Side-chain replacements in a minibinder against HybE

Target, the [NiFe]-hydrogenase assembly chaperone HybE from Sutterellaceae: MEIKPVELVRKPKPFDRDEAARAYNRSHTGQTPRPVFIREEGRLRVFQQDPAPFYEAGFREILATRMRGLPILNPRMNVKVLPFKRIGPHWFGVAVTPWSVQAVLACGDKARWKPVAAGAEIDIPLPSGPFTFLGVADSVLGQYLMCSLKSPVTDFADQAAAEAFAGVCLQLMLSKKKEDVPEDEPGEKLTPARPVKPAKSLSDPVTRRALFSDFTDGGADESH

Starting minibinder, 64 residues: MYENYTLEELDERWEAARKKYKKLKKKKKKTKSKKERKKIEKEMKKLRDEMIDLRIEIFFKKYF

The site on HybE combined a largely nonpolar patch (I87 to H90, L105, W113 and I122 to P127), with R112 at its edge, and a long, highly charged loop running from K176 to L190. The binder laid helix 2 and its terminal F64 across the patch, while both of its helices met the loop. All structures and effects on binding described here came from structure prediction, so they are presumably sensible guesses, but none was measured. Each variant was built on, and compared with, the incumbent, meaning the best design up to that point.

1. I52V was expected to bind about as well as the starting design, which remained the incumbent. In helix 2, valine met the target's P127 and K176 just as isoleucine had, so the extra carbon seemed unnecessary for reaching them.

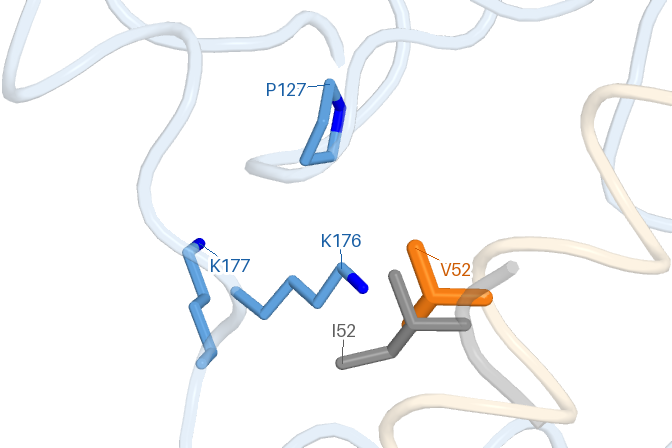
I52V beside target P127, K176 and K177, with the old side chain in gray, the new one in orange and target residues in blue. Each close-up shows one of several predicted models, with close polar atoms joined by dashes; the text follows the consensus of the predictions, so the two can differ.

2. W14R, in helix 1, left predicted binding essentially unchanged and was not kept. Tryptophan had rested against D184 and P186 of the target loop, whereas arginine found no lasting partner despite the acidic residues nearby. The ring's contacts were apparently dispensable.

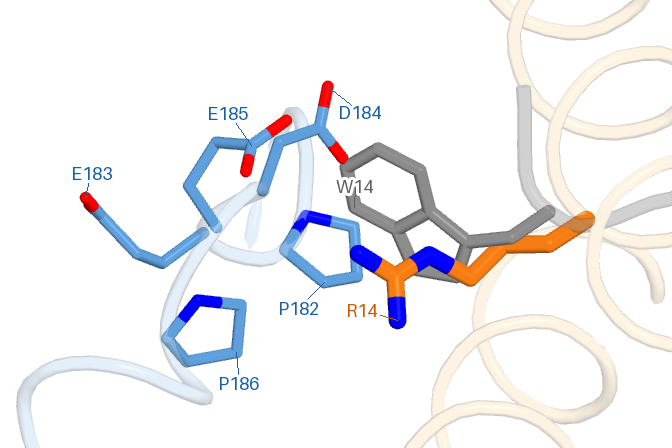
W14R alongside the target loop from P182 to P186.

3. E3D+D11Q+R18K was expected to be a stronger binder and became the incumbent. In helix 1, Q11 hydrogen-bonded to target E185, where D11 had made no steady contact. K18 lay against target E183 and hydrogen-bonded to its backbone, where R18 had only grazed P182 and E183. Position 3, in the binder's N-terminal loop, stayed unengaged, while binder K62 gained a salt bridge to E185. Trading a carboxylate for a neutral hydrogen-bond donor plausibly suited this acidic loop, but the three replacements came together and none could be credited alone.

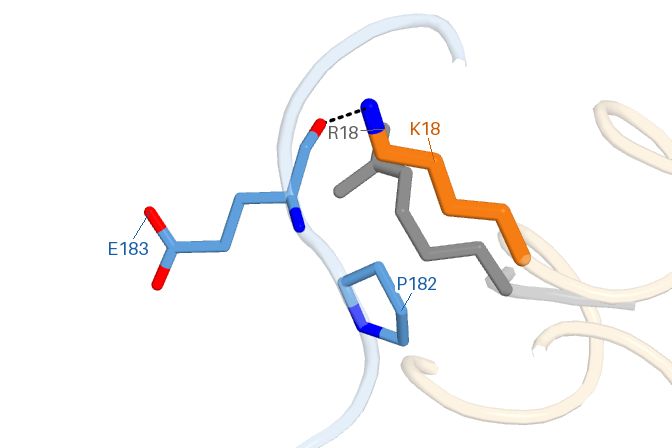
R18K next to target P182 and E183.

4. With E57D, the design was expected to be neither a stronger nor a weaker binder, and the incumbent stood. Both acids only brushed the target's G88 and P89 from helix 2, so shortening the side chain had little to disturb.

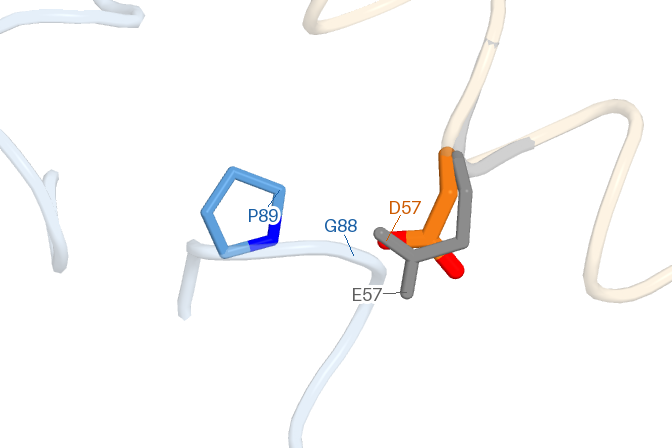
E57D near target G88 and P89.

5. F59W gave what was expected to be a stronger binder, and it was carried forward. The phenylalanine in helix 2 had sat against target I124, P125 and L190. Tryptophan kept those partners, reached P186 and hydrogen-bonded to the backbone of E188. Its larger ring offers an NH that phenylalanine lacks, which probably helped it join the nonpolar patch to the long loop. Elsewhere, binder D3 formed a salt bridge with target R86, and binder R55 a hydrogen bond to the D184 backbone.

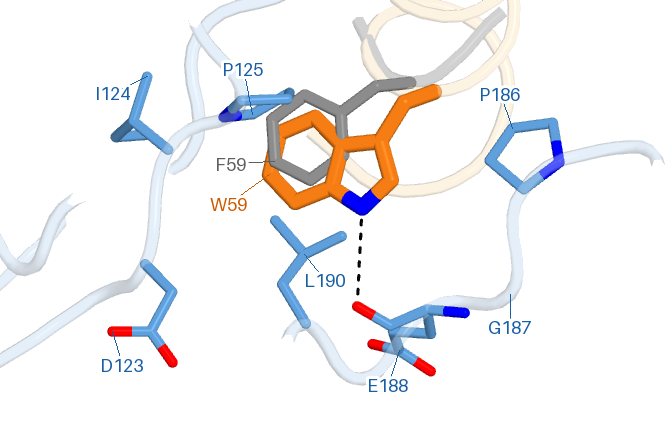
F59W among target I124, P125, P186, E188 and L190.

6. E57D+W59F+K61N, all in helix 2, was expected to be a weaker binder and was dropped. Returning to phenylalanine gave up target P186, L190 and the hydrogen bond to E188. D57 only skimmed target G88 and P89, while N61 removed a positive charge beside target R112 but hardly reached that residue. Given variant 5, losing tryptophan was the likeliest cause, although K61N was not tested alone.

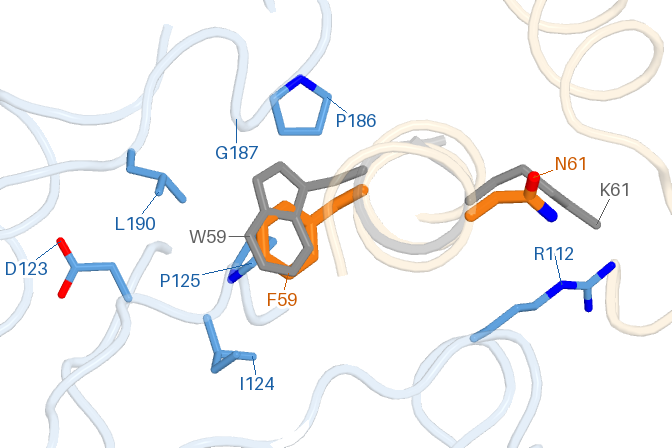
W59F+K61N with target R112, I124, P125, P186 and L190.

7. E57D, now alone on the incumbent carrying W59, made no appreciable difference to expected binding, so E57 stayed. Aspartate touched target G88 as glutamate had. This suggested that it had not driven the loss in variant 6.

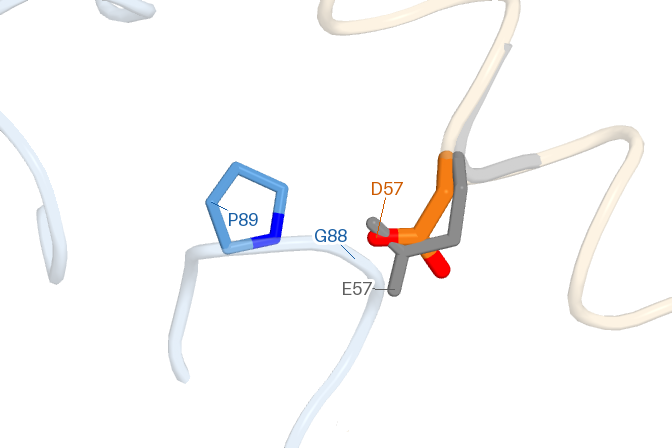
E57D in the W59 background, beside target G88 and P89.

8. K22L was expected to be an equally good binder and was not adopted. Leucine in helix 1 leaned on target E183, where lysine had lacked a steady partner. Binder Y21 and K25 gained polar contacts with target D180, but Y21 left V181 and binder W14 left D184. The gains and losses along the loop may have cancelled out.

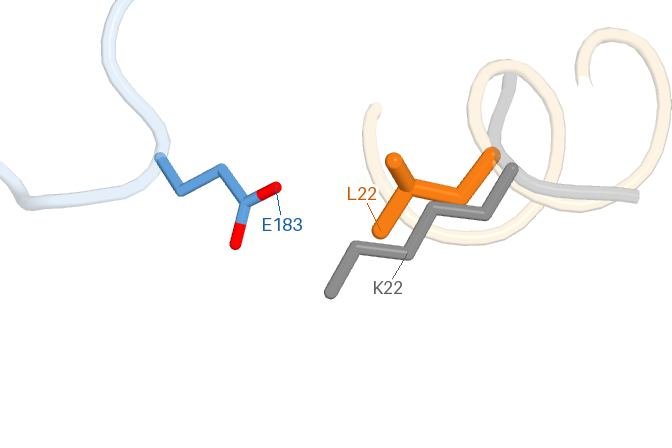
K22L next to target E183.

9. A weaker binder was expected from D3E+W14F+R48H, so the incumbent stayed. E3 lost the salt bridge to target R86, and F14 kept target P182 but not E183 or D184. In helix 2, R48 had stretched along target K178, D180 and V181, whereas the shorter histidine met only K176. Binder W59 also lost its hydrogen bond to E188. The earlier tolerance of W14R hinted that the other replacements mattered more, but their effects were not separated.

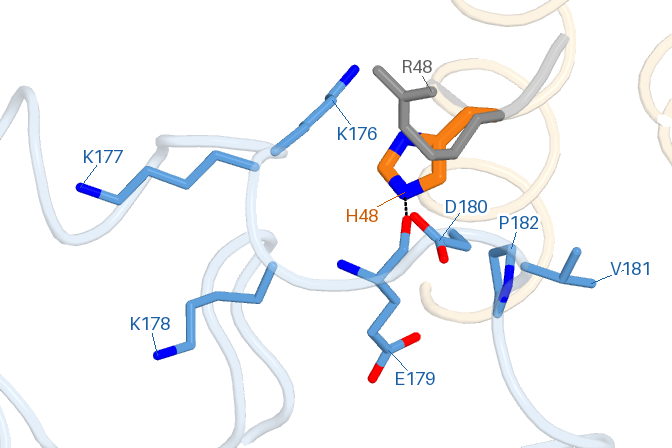
R48H alongside the target loop from K176 to P182.

10. E57N came out level with the incumbent in predicted binding and was not retained. The neutral amide sat against target G88 just as the acid had, suggesting that this position did not need a negative charge.

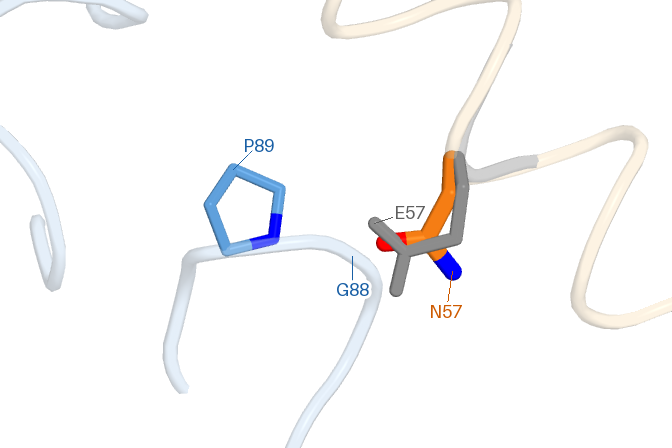
E57N near target G88 and P89.

11. K61A was expected to make a stronger binder, and this variant took over as the incumbent. Lysine had pressed against target R112, bringing like charges together. Alanine kept the contact without the charge, and it also favors a helix. Relief of repulsion was a reasonable explanation; any similar benefit from N61 in variant 6 could have been masked by its companions. Binder Y5 gained a backbone hydrogen bond to R112 and binder K25 a salt bridge to D180, although binder E15 drew close to the similarly charged target E185.

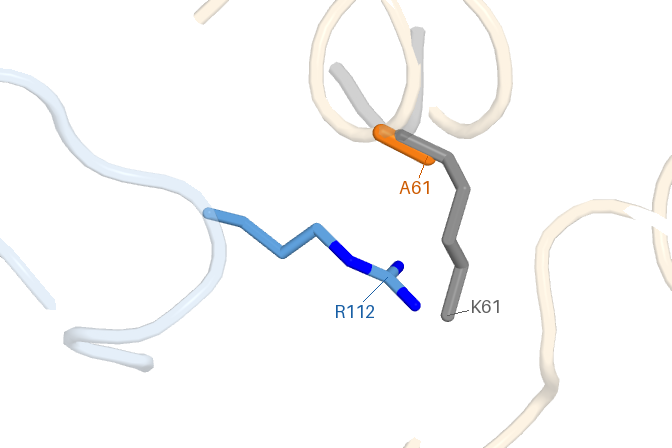
K61A beside target R112.

12. I56P was expected to be a weaker binder and was discarded. Isoleucine had nestled among target I87, P125, L126 and P127, and proline retained only I87. Besides covering less nonpolar surface, proline lacks the backbone NH used in helical hydrogen bonding, so it may have strained helix 2.

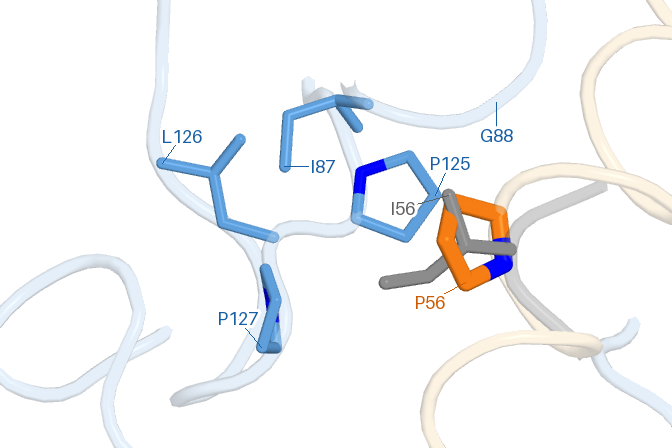
I56P among target I87, G88 and P125 to P127.

13. For M1D+D49S+A61K, the expectation was a weaker binder, and none of the replacements was kept. The N-terminal D1 lost methionine's contact with target R86. S49, in helix 2, hydrogen-bonded to target K176, which D49 had simply rested against. K61 restored the positive charge beside R112, and binder Y5 lost its hydrogen bond there. Undoing variant 11 probably contributed, though the other two replacements could not be judged individually.

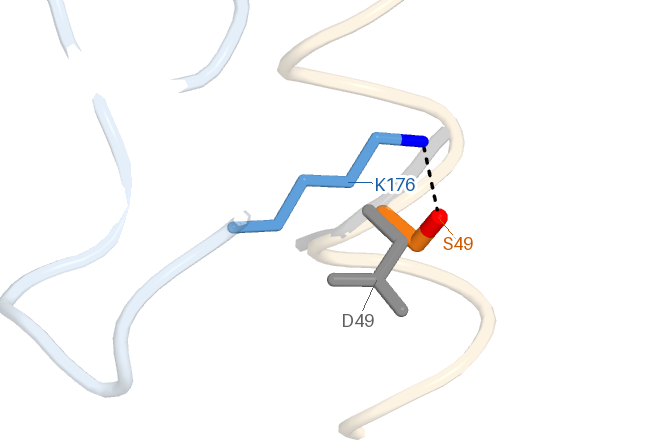
D49S next to target K176.

14. F64E produced what was expected to be a weaker binder, leaving the incumbent in place. The terminal phenylalanine had lain among target F37, W113, V116 and I122, its backbone hydrogen-bonded to that of K114. Glutamate held no steady contact at all, presumably because a carboxylate is costly to remove from water and place among nonpolar groups.

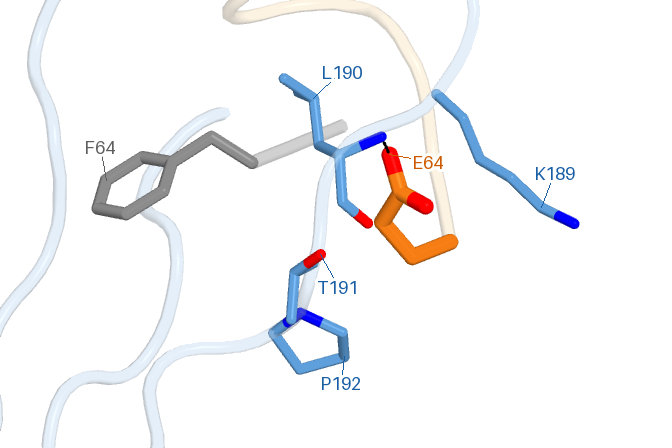
F64E, with the old binder laid onto the new pose, and target K189, L190, T191 and P192.

15. I58F was expected to be a weaker binder and was set aside. Isoleucine in helix 2 had touched target P186, but phenylalanine found no lasting partner and the binder shifted on the target. Binder Y2 picked up target P89 and D109, while the salt bridges from binder D3 and K25 disappeared. The bulkier ring may not have fitted against the loop in the earlier arrangement.

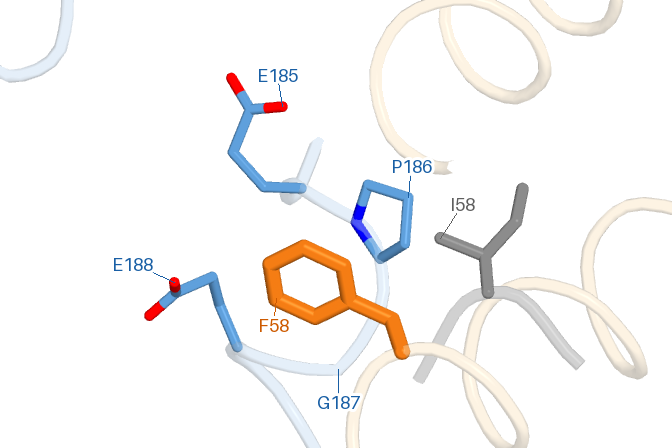
I58F alongside target E185 to E188.

The best design overall was variant 11, which carried E3D+D11Q+R18K+F59W+K61A. It was expected to be a far stronger binder than the starting design, and its interface was predicted with confidence.

Final minibinder: MYDNYTLEELQERWEAAKKKYKKLKKKKKKTKSKKERKKIEKEMKKLRDEMIDLRIEIWFAKYF

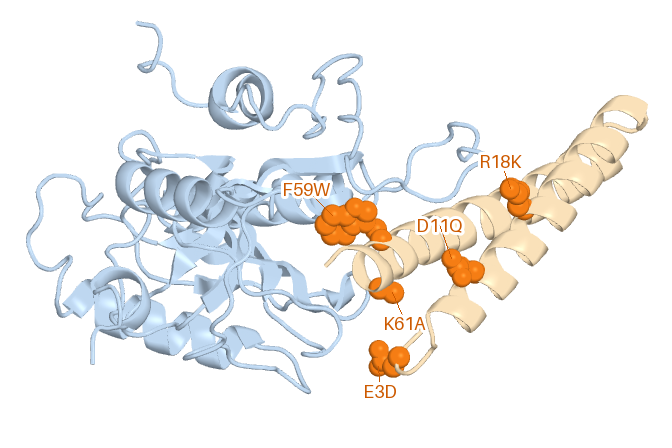
The whole final complex, with HybE in pale blue, the binder in pale orange and the side chains that differ from the start as orange spheres.

Overall, the predictions favored a nonpolar anchor on helix 2 and the C-terminus. It comprised an aliphatic I56 against target I87 and P125 to P127, an aromatic F64 near target W113, and tryptophan at 59 to span the patch and the loop while bonding to the E188 backbone. Binder F60 also sat in the patch but was never varied. Beside target R112, a small, uncharged residue at 61 was preferred to lysine.

Along the target's acidic loop, the favored design offered the hydrogen-bond donors Q11 and K18, which arrived as a group with D3, and it retained the long R48. Binder positions 14, 22, 52 and 57 tolerated the single replacements tried. The predictions argued against proline at 56, a bulky ring at 58, a positive charge at 61 and an acid in place of F64.